Fitting an antibody to the helices of hemerythrin

An arginine stands out from a helix of hemerythrin, with glutamates close by and a stretch of hydrophobic side chains beyond them. This surface is the target, and the binder is an antibody Fv made of a heavy and a light variable domain. Every structure and binding outcome here comes from prediction, and none has been measured.

The target sequence is: MPLVEWTDELVVGVPAIDNAHREFVDLLNALPEAPPEEFRRLFARLAEHTREHFAEEEQLMERSAFPVTAVHKAEHERVLAELEEVLQQLERDDIEGAREYVREQLSAWFVLHRNTMDYVTAVHIQRTLG

The starting antibody is: VH: QVQLLESGAVLARPGTSVKISCKASGFLNYLYVIHWVKQRPGQGLEWIGGNDLFTGKVMYDPKFQGRVTITADTSTSTVFMELSSLRSEDTAVYYCARDNFGIFLYWGQGTLVTVSS VL: DIQMTQSPSSLSASVGDRVTITCKASQDINLPLSWYQQKPEKAPKSLIYYTDILLDGVPSRFSGSGSGTDYTLTISSLQPEDFATYYCLQYSLDGSTFGGGTKVEIK

Predicted complex (target, then binder):
Amino acid sequence: MPLVEWTDELVVGVPAIDNAHREFVDLLNALPEAPPEEFRRLFARLAEHTREHFAEEEQLMERSAFPVTAVHKAEHERVLAELEEVLQQLERDDIEGAREYVREQLSAWFVLHRNTMDYVTAVHIQRTLG
Amino acid sequence: QVQLLESGAVLARPGTSVKISCKASGFLNYLYVIHWVKQRPGQGLEWIGGNDLFTGKVMYDPKFQGRVTITADTSTSTVFMELSSLRSEDTAVYYCARDNFGIFLYWGQGTLVTVSS
Amino acid sequence: DIQMTQSPSSLSASVGDRVTITCKASQDINLPLSWYQQKPEKAPKSLIYYTDILLDGVPSRFSGSGSGTDYTLTISSLQPEDFATYYCLQYSLDGSTFGGGTKVEIK
């Protein structure tokens, strides 16, 4: 079963954000059952994708003069630091710790972040740049 | 999934101190701020302060600064609030809450502190 | 130092009534304003984020609006489970301020 089932309820209505979220979900769902070497590669890809997505989203927030850009960016910075910590756990061969992180923490964070901060950001972008 | 469990009720005498705890479980608690909120019997909610578990920054409402000390053990995702020089108006329920960048989504069950002589 | 003035402090209403609660800030606010519901003997429950965004599981009869200094929570058709006390919260990265609360009682 997928960690996050993609449905129309996850669509926020900004194509760049929705495309990046779809790719994030695909990577997230491939991780739980991946063998160790594949897990390492997929997680590194998820971390790189997330960094690129956050940078793009932050540009949209700045272009649209999103009032709470600083709050949203702070969450991004903290998540990226967490992903870096997990990459270091993988370098130390803690695959099962990283698997549990993906299953129990990262998946839950994505749903909450999408439902709250990303949704608010997408609504603002549509109102100002659409 | 995220749960905040507060320590038990306290009966205290005026002029003493009390220290209460809030243990967070569930996902990513160390990335967020844990806040403390006071509610006197029959009264409204009052923000006391918060501890940003990621940065270590501690914030206080000026009204409470000097009598409240907020600390944390990030390895256990536990935040503490110590209130000193207790007075009768400190009788209240004290809630902890997790801040998801603008919304207090998760709340503890509340800790009743009773100050009586 | 932002003060939040919430009104009314209490109101009586019947099931089916439209209820309006206001919060007024002492100055323009630029960060999220949120609304909370609290029932007796319970911790508060979040309802609305960023002025007008309903959280998952919150009935659509709840709505928020406002800008600048003036913010409103509306319950379009009051239900028996809506009798509670409501609070606004002004949020900032350096601290937060609750409104004084509005007790909604059965008439």
């Amino acid at each position: 079963m997928p960690l996050v089932e993609w449905t129309d309820e996850l669509v926020v209505g900004v194509p760049a954000i929705d495309n990046a979220h779809r790719e994030f979900v695909d990577l997230l769902n491939a991780l739980p059952e991946a063998p160790p070497e594949e897990f390492r590669r997929l997680f590194a890809r998820l971390a790189e994708h997330t960094r690129e997505h956050f940078a793009e989203e932050e540009q949209l927030m700045e272009r649209s003069a999103f009032p709470v850009t600083a709050v949203h960016k702070a969450e991004h910075e903290r998540v990226l630091a967490e992903l870096e910590e997990v990459l270091q756990q993988l370098e130390r061969d803690d695959i099962e710790g990283a698997r549990e992180y993906v299953r129990e923490q990262l998946s839950a964070w994505f749903v909450l972040h999408r439902n709250t901060m990303d949704y608010v950001t997408a609504v603002h972008i549509q109102r100002t740049l659409g | 999934q995220v749960q905040l469990l507060e320590s038990g009720a306290v009966l205290a005498r005026p002029g003493t101190s009390v220290k209460i705890s809030c243990k967070a479980s569930g996902f990513l608690n160390y990335l967020y701020v844990i806040h403390w909120v006071k509610q006197r019997p029959g009264q409204g909610l009052e923000w006391i302060g918060g501890n940003d578990l990621f940065t270590g920054k501690v914030m206080y409402d000026p009204k409470f600064q000097g009598r409240v000390t907020i600390t944390a053990d990030t390895s256990t995702s536990t935040v503490f609030m110590e209130l000193s020089s207790l007075r009768s108006e400190d009788t209240a329920v004290y809630y902890c809450a997790r801040d998801n960048f603008g919304i207090f989504l998760y709340w503890g069950q509340g800790t009743l502190v009773t100050v009586s002589s | 130092d932002i003060q939040m003035t919430q009104s009314p402090s209490s109101l009586s209403a019947s099931v089916g009534d439209r209820v309006t609660i206001t919060c007024k800030a002492s100055q323009d606010i630029n960060l999220p304003l949120s609304w909370y519901q609290q029932k007796p003997e319970k911790a508060p429950k979040s309802l609305i984020y960023y002025t007008d965004i309903l959280l998952d599981g919150v009935p659509s009869r709840f709505s928020g609006s406002g800008s600048g200094t003036d913010y409103t929570l509306t319950i379009s058709s009051l239900q028996p489970e809506d009798f509670a006390t409501y609070y606004c919260l002004q949020y900032s990265l350096d601290g937060s301020t609750f409104g004084g609360g509005t007790k909604v009682e059965i008439k």

Numbering runs sequentially along each chain and follows no antibody scheme. Antibody residues are marked heavy or light, and unmarked residues belong to the target. Each variant is built on the best design so far, called the baseline, and compared with it.

The arginine is R78. In the starting model it forms a salt bridge with heavy D52 and a backbone hydrogen bond with heavy L31, while heavy F54 and heavy F101 rest against it. Heavy F27 lies across Q105, A108, W109 and L112, and the light chain covers V68, V71, T116, Y119 and V120.

Does heavy F101→V with light L31→M improve binding to the target? No, predicted binding is far worse. The heavy-chain phenylalanine reaches from CDR-H3 to V71, A74, E75 and R78, whereas the light-chain leucine only grazes V68. The variant has no reliable pose. Shrinking the ring to a valine is the likelier cause, though the edits are not tested apart.

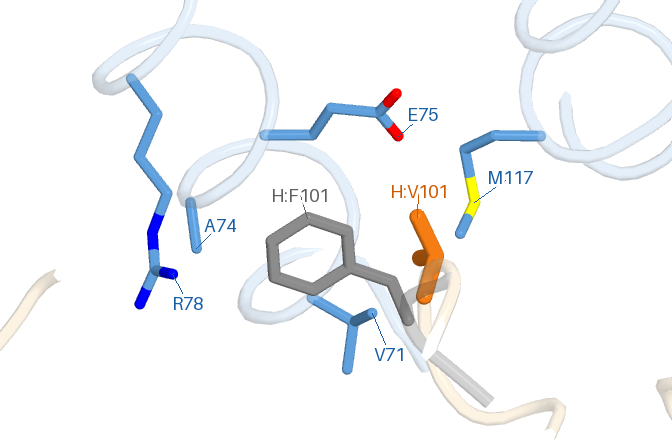
Heavy F101→V on the earlier pose near V71, A74, E75 and R78, with the old side chain gray, the new one orange and target residues blue. Dashes in these pictures mark polar contacts in a single prediction; the discussion ignores those that don't recur across predictions.

What is the verdict on heavy L31→F with heavy L105→K? Strongly detrimental, by prediction. In the baseline, heavy L31 sits against R78 and heavy L105 against L112, but the variant cannot be placed with confidence. A ring may crowd the arginine, and a charged lysine is a poor partner for leucine, so either edit could be responsible.

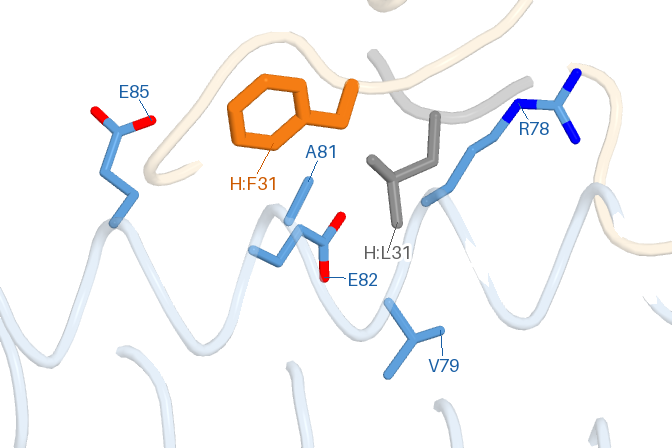
Heavy L31→F beside target R78, V79, A81, E82 and E85.

How does heavy F54→V fare against the baseline? It is predicted to fare far worse. The CDR-H2 phenylalanine lies on R78 and A81, and with valine no convincing complex emerges. The carbon stem of an arginine offers a useful packing surface, and a short side chain that branches close to the backbone may fail to reach it.

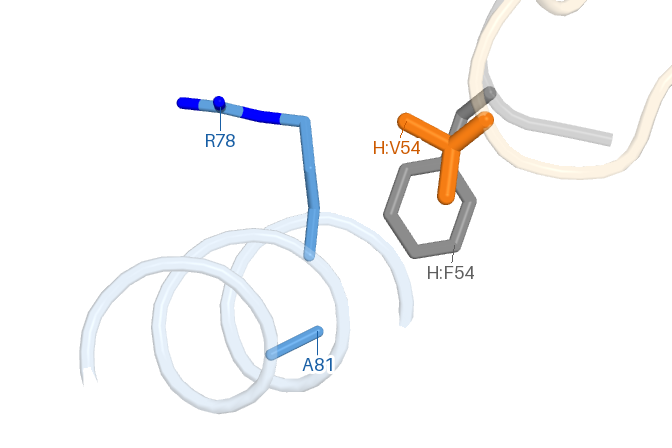
Heavy F54→V beside target R78 and A81.

What do heavy F27→L and light Y50→S do to the strength of the complex? They are predicted to weaken it greatly. Heavy F27 covers the patch around W109, and light Y50 spans V68 and V120. With both rings gone, the binding arrangement is uncertain. Lost hydrophobic surface is a plausible reason, but each edit's share is unknown.

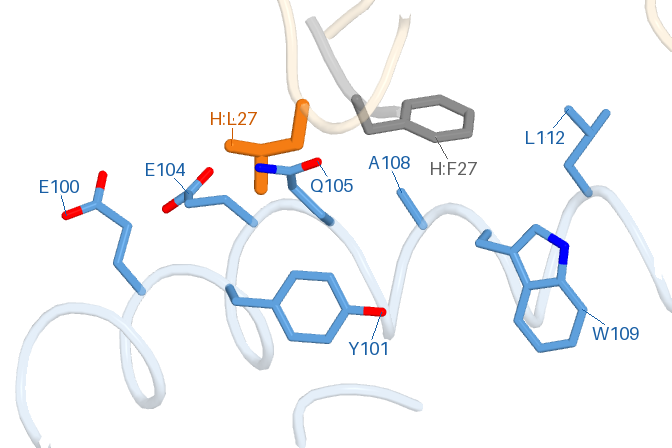
Heavy F27→L on the earlier pose, with target residues including Q105, A108, W109 and L112.

Would heavy N100→S with light Y50→I strengthen the antibody's grip? No, the modelled grip weakens. Heavy N100 only brushes L112, and serine finds no steady partner. The isoleucine keeps V68 and V120 and adds M117. Elsewhere, heavy F101 gains L112 and H113, but heavy L28 stops packing against Q105 and W109, and heavy F27 leaves A108. The cost may therefore lie in CDR-H1, away from either edit.

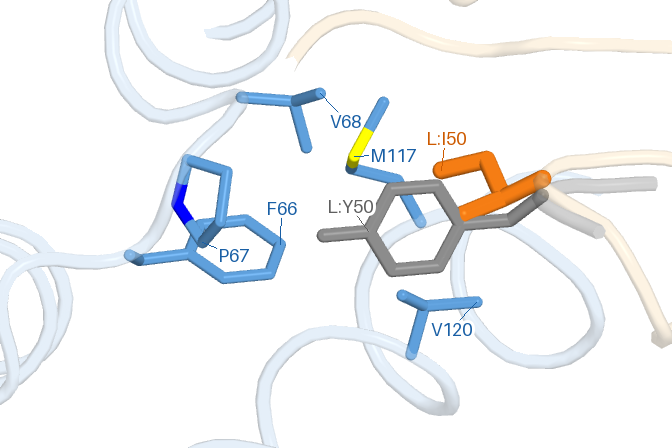
Light Y50→I among target F66, P67, V68, M117 and V120.

Does heavy L31→W improve binding? No, it makes predicted binding far worse. The leucine nestles against R78 and shares a backbone hydrogen bond with it, while the tryptophan variant has no trustworthy pose. This single edit suggests that there is too little room here for a large, rigid ring.

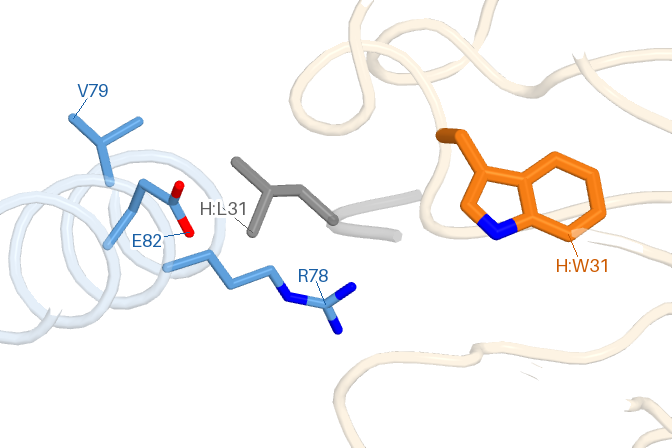
Heavy L31→W on the earlier pose, beside target R78, V79 and E82.

And the verdict on heavy Y30→H? Beneficial in the prediction, so this becomes the baseline. Tyrosine both hydrogen-bonds to E82 and leans on it, and histidine keeps just the bond. Across the interface, heavy N100 gains a hydrogen bond to T116, and light Y49 bonds to the backbone of N115 and T116. The smaller ring may satisfy the glutamate while letting the rest of the antibody settle closer.

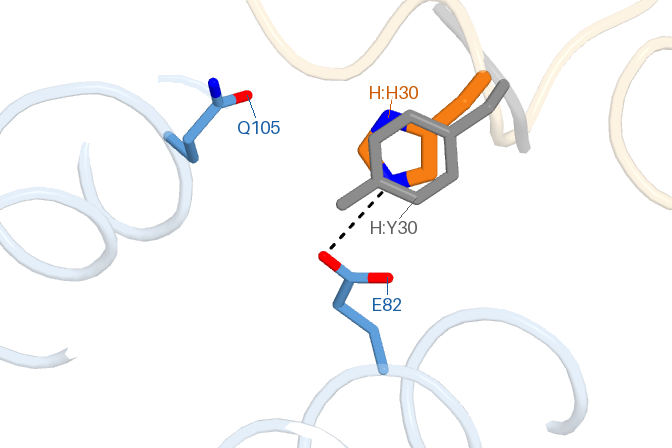
Heavy Y30→H with target E82 and Q105.

How does heavy L31→M with heavy F101→Y compare with the baseline? Its computed binding is far worse. Methionine retains the backbone hydrogen bond to R78 but moves its packing to A81 and E82. Tyrosine holds E75 and R78 while trading V71 and A74 for W109. Meanwhile, heavy F27 leaves A108, W109 and L112 for target Y101. Modest chemical changes can evidently rearrange a wide area, though neither edit can be blamed alone.

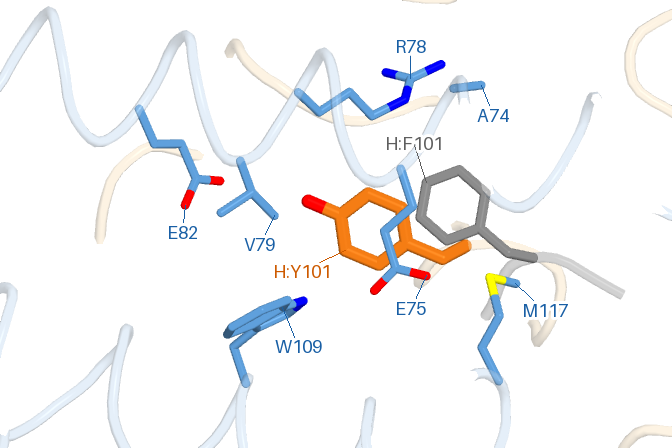
Heavy F101→Y with target residues including A74, E75, R78 and W109.

What does heavy Y32→V do to the complex? It is predicted to weaken it. This CDR-H1 tyrosine only skims E75, R78 and W109, and valine makes no lasting contact. Yet heavy F101 slips from A74 and R78 toward M117, and light Y50 moves from V68 to F66 and P67. The ring may help hold other interface residues in position.

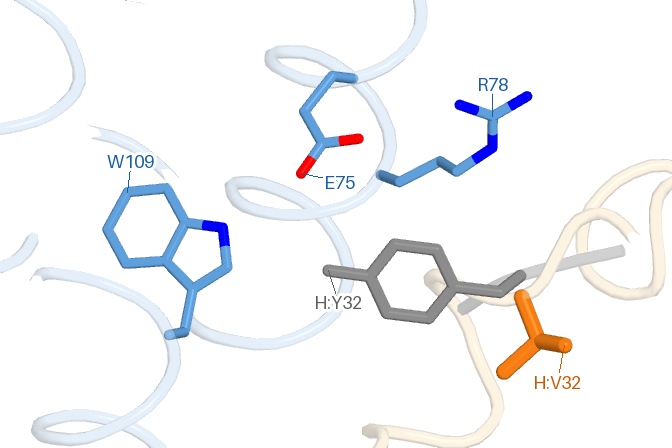
Heavy Y32→V near target E75, R78 and W109.

Would light P32→L tighten the grip? No, the grip is expected to loosen. Both side chains touch V68, and heavy I103 gains T116. However, heavy N100 loses its hydrogen bond to T116, heavy F27 loses W109, and heavy F101 loses V71. Proline restricts the backbone, so its value may lie in shaping CDR-L1.

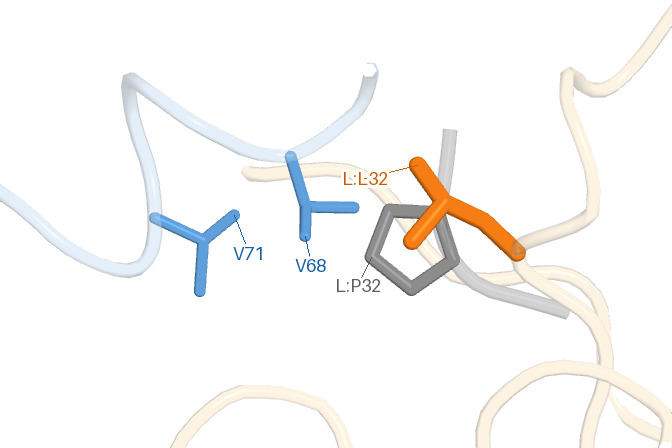
Light P32→L beside target V68 and V71.

Does heavy F54→L with heavy N100→Q improve binding? Yes, predicted binding improves, and both edits join the baseline. Leucine stays on R78 but releases A81, perhaps supplying the reach that valine lacks. Glutamine gives up the asparagine's contacts with L112 and T116 and lightly touches E75 and W109.

The pose also shifts. Heavy H30 now hydrogen-bonds to E85, heavy L31 gains A81, and heavy F27 leaves A108, W109 and L112. The benefit may come from this new seating along the R78 helix, and it cannot be assigned to one edit.

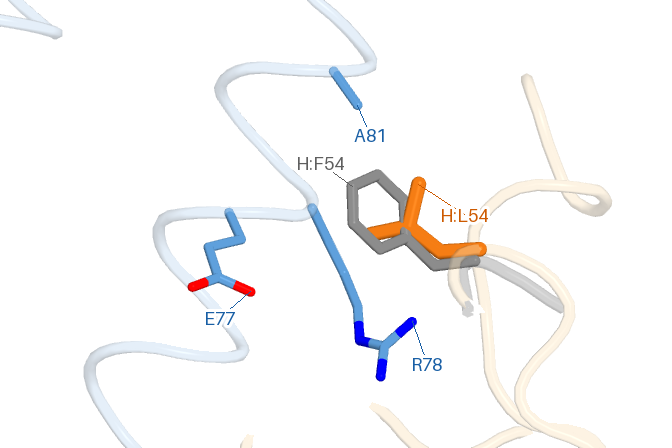
Heavy F54→L near target E77, R78 and A81, with the old antibody laid onto the new pose.

What is the verdict on heavy L31→R with heavy D52→W? Highly detrimental to modelled binding. The new arginine keeps the backbone bond to R78 and the contact with A81, and forms a salt bridge with E85. Tryptophan, however, removes the salt bridge to R78 and finds no steady contact of its own. Light Y49 also loses M117, and light I53 loses Y119. The new charge pair apparently cannot make up for these losses.

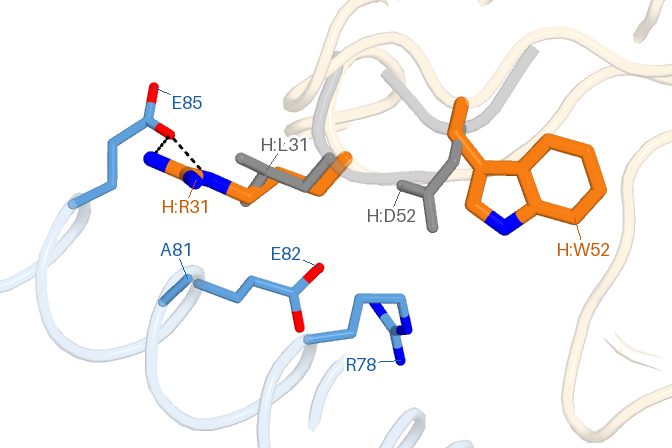
Heavy L31→R and heavy D52→W with target R78, A81, E82 and E85.

How does light N30→G fare? About equally in the prediction, so the baseline keeps its asparagine. That side chain rests on P67, while glycine only just reaches P67 and V68. This contact with the target's loop seems to contribute little.

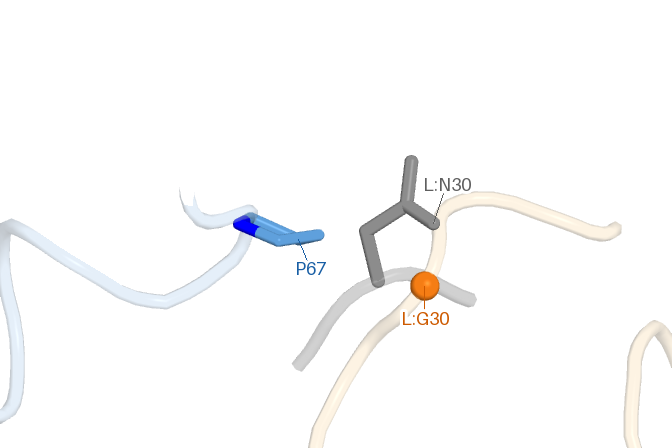
Light N30→G beside target P67.

What do heavy F27→I and heavy L31→H do to the complex? They sharply reduce its predicted strength. In the shifted baseline, heavy F27 lies against E100, Y101, E104 and Q105, and heavy L31 against A81, E82 and E85. The variant gives no dependable pose to inspect. Isoleucine lacks the broad face of phenylalanine, and histidine puts a polar ring in place of leucine, so both are suspects.

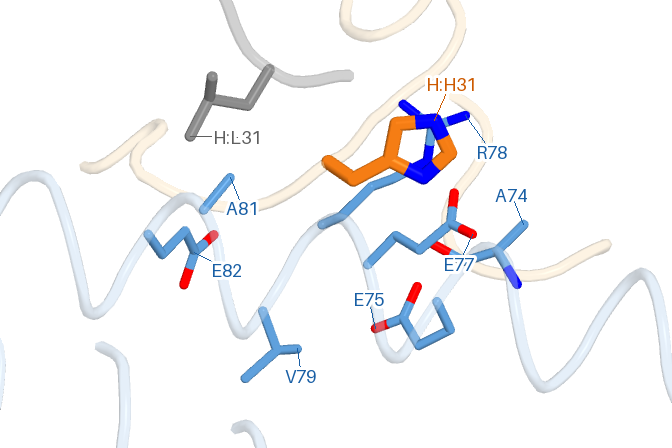
Heavy L31→H on the earlier pose, with target residues including R78, A81 and E82.

Would heavy L28→M strengthen the grip? Yes, computed binding is stronger, and the edit is carried forward. Leucine touches E82, E85 and Y101, while methionine keeps only the glutamates, and heavy L31 loses E85. A flexible, unbranched side chain might fit more comfortably, but the contacts do not explain the gain.

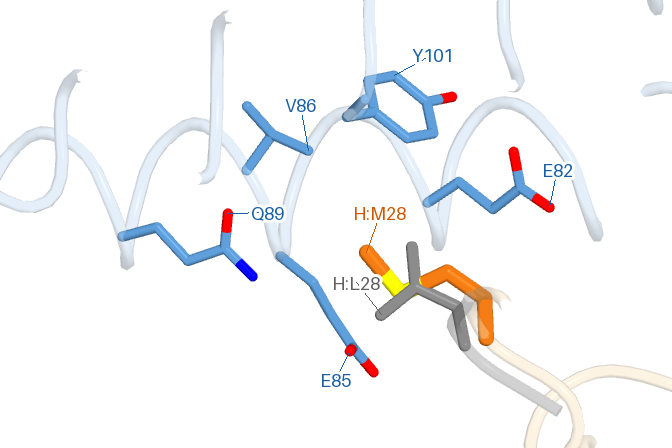
Heavy L28→M among target E82, E85, V86, Q89 and Y101.

Does heavy V58→L with heavy F101→I improve binding? Yes, according to the prediction, and the pair enters the baseline. Heavy position 58 has no steady target contact before or after. At heavy 101, isoleucine preserves a backbone hydrogen bond to E75 and packing with L112 and M117. It adds T116 and drops the ring's packing against E75, W109 and H113. Heavy M28 also picks up target Y101. A compact hydrophobic side chain may suit this patch in the shifted pose, though an indirect effect from heavy L58 remains possible.

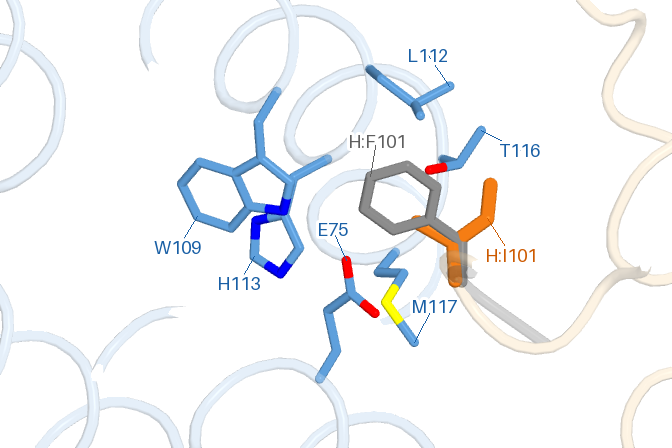
Heavy F101→I among target E75, W109, L112, H113, T116 and M117.

What is the verdict on heavy Y32→V in this baseline? Detrimental to predicted binding, so the tyrosine stays. By now it lies against R78 and E82 and hydrogen-bonds to E82, and valine replaces none of that. Heavy Q100 also loses a hydrogen bond to E75, although heavy L54 regains A81. Valine probably lacks the reach this position needs in either pose.

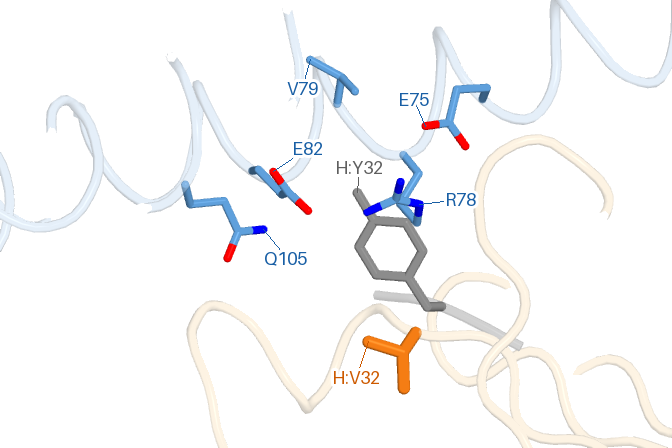
Heavy Y32→V near target E75, R78, V79, E82 and Q105.

The best design overall carries six edits, all in the heavy chain: L28→M, Y30→H, F54→L, V58→L, N100→Q and F101→I. It is predicted to bind far better than the starting antibody, and its interface is modelled with confidence.

Its sequence is: VH: QVQLLESGAVLARPGTSVKISCKASGFMNHLYVIHWVKQRPGQGLEWIGGNDLLTGKLMYDPKFQGRVTITADTSTSTVFMELSSLRSEDTAVYYCARDQIGIFLYWGQGTLVTVSS VL: DIQMTQSPSSLSASVGDRVTITCKASQDINLPLSWYQQKPEKAPKSLIYYTDILLDGVPSRFSGSGSGTDYTLTISSLQPEDFATYYCLQYSLDGSTFGGGTKVEIK

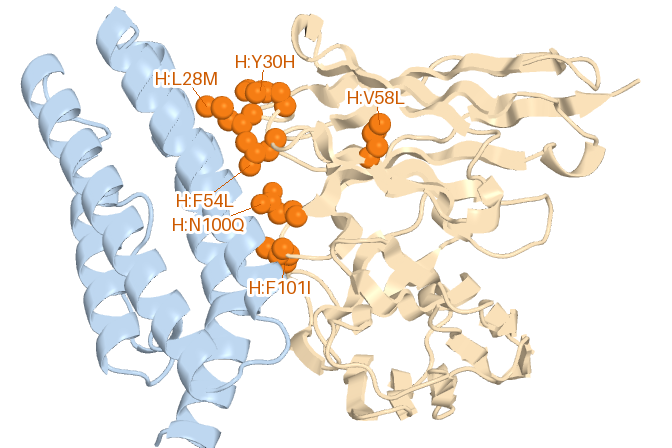
The whole final complex, with the target pale blue, the antibody pale orange and side chains that differ from the start as orange spheres.

The predictions favor a binder that surrounds R78 with both charge and close packing. Heavy D52 supplies the salt bridge, while leucines at heavy 31 and 54 fit along the helix. The nearby glutamates suit hydrogen-bond donors, with heavy H30 meeting E85, heavy Y32 meeting E82 and heavy Q100 meeting E75.

Around that polar center, the favored side chains are largely hydrophobic. An aromatic heavy F27 and a flexible heavy M28 reach target Y101, and a branched heavy I101 sits on L112, T116 and M117. Light Y49, Y50 and I53 cover the area around V120, light P32 meets V68, and light Y91 and L93 meet V71.

The clearest things to avoid, on the evidence of single edits, are tryptophan at heavy 31, valine at heavy 32 or 54, and leucine at light 32. Replacing heavy F27, heavy D52 or light Y50 also looks risky, as do the other substitutions tried at heavy 31 and valine or tyrosine at heavy 101, though these are seen only in paired edits. Smaller side chains can be favored, and those that are carried forward still reach a partner on the target.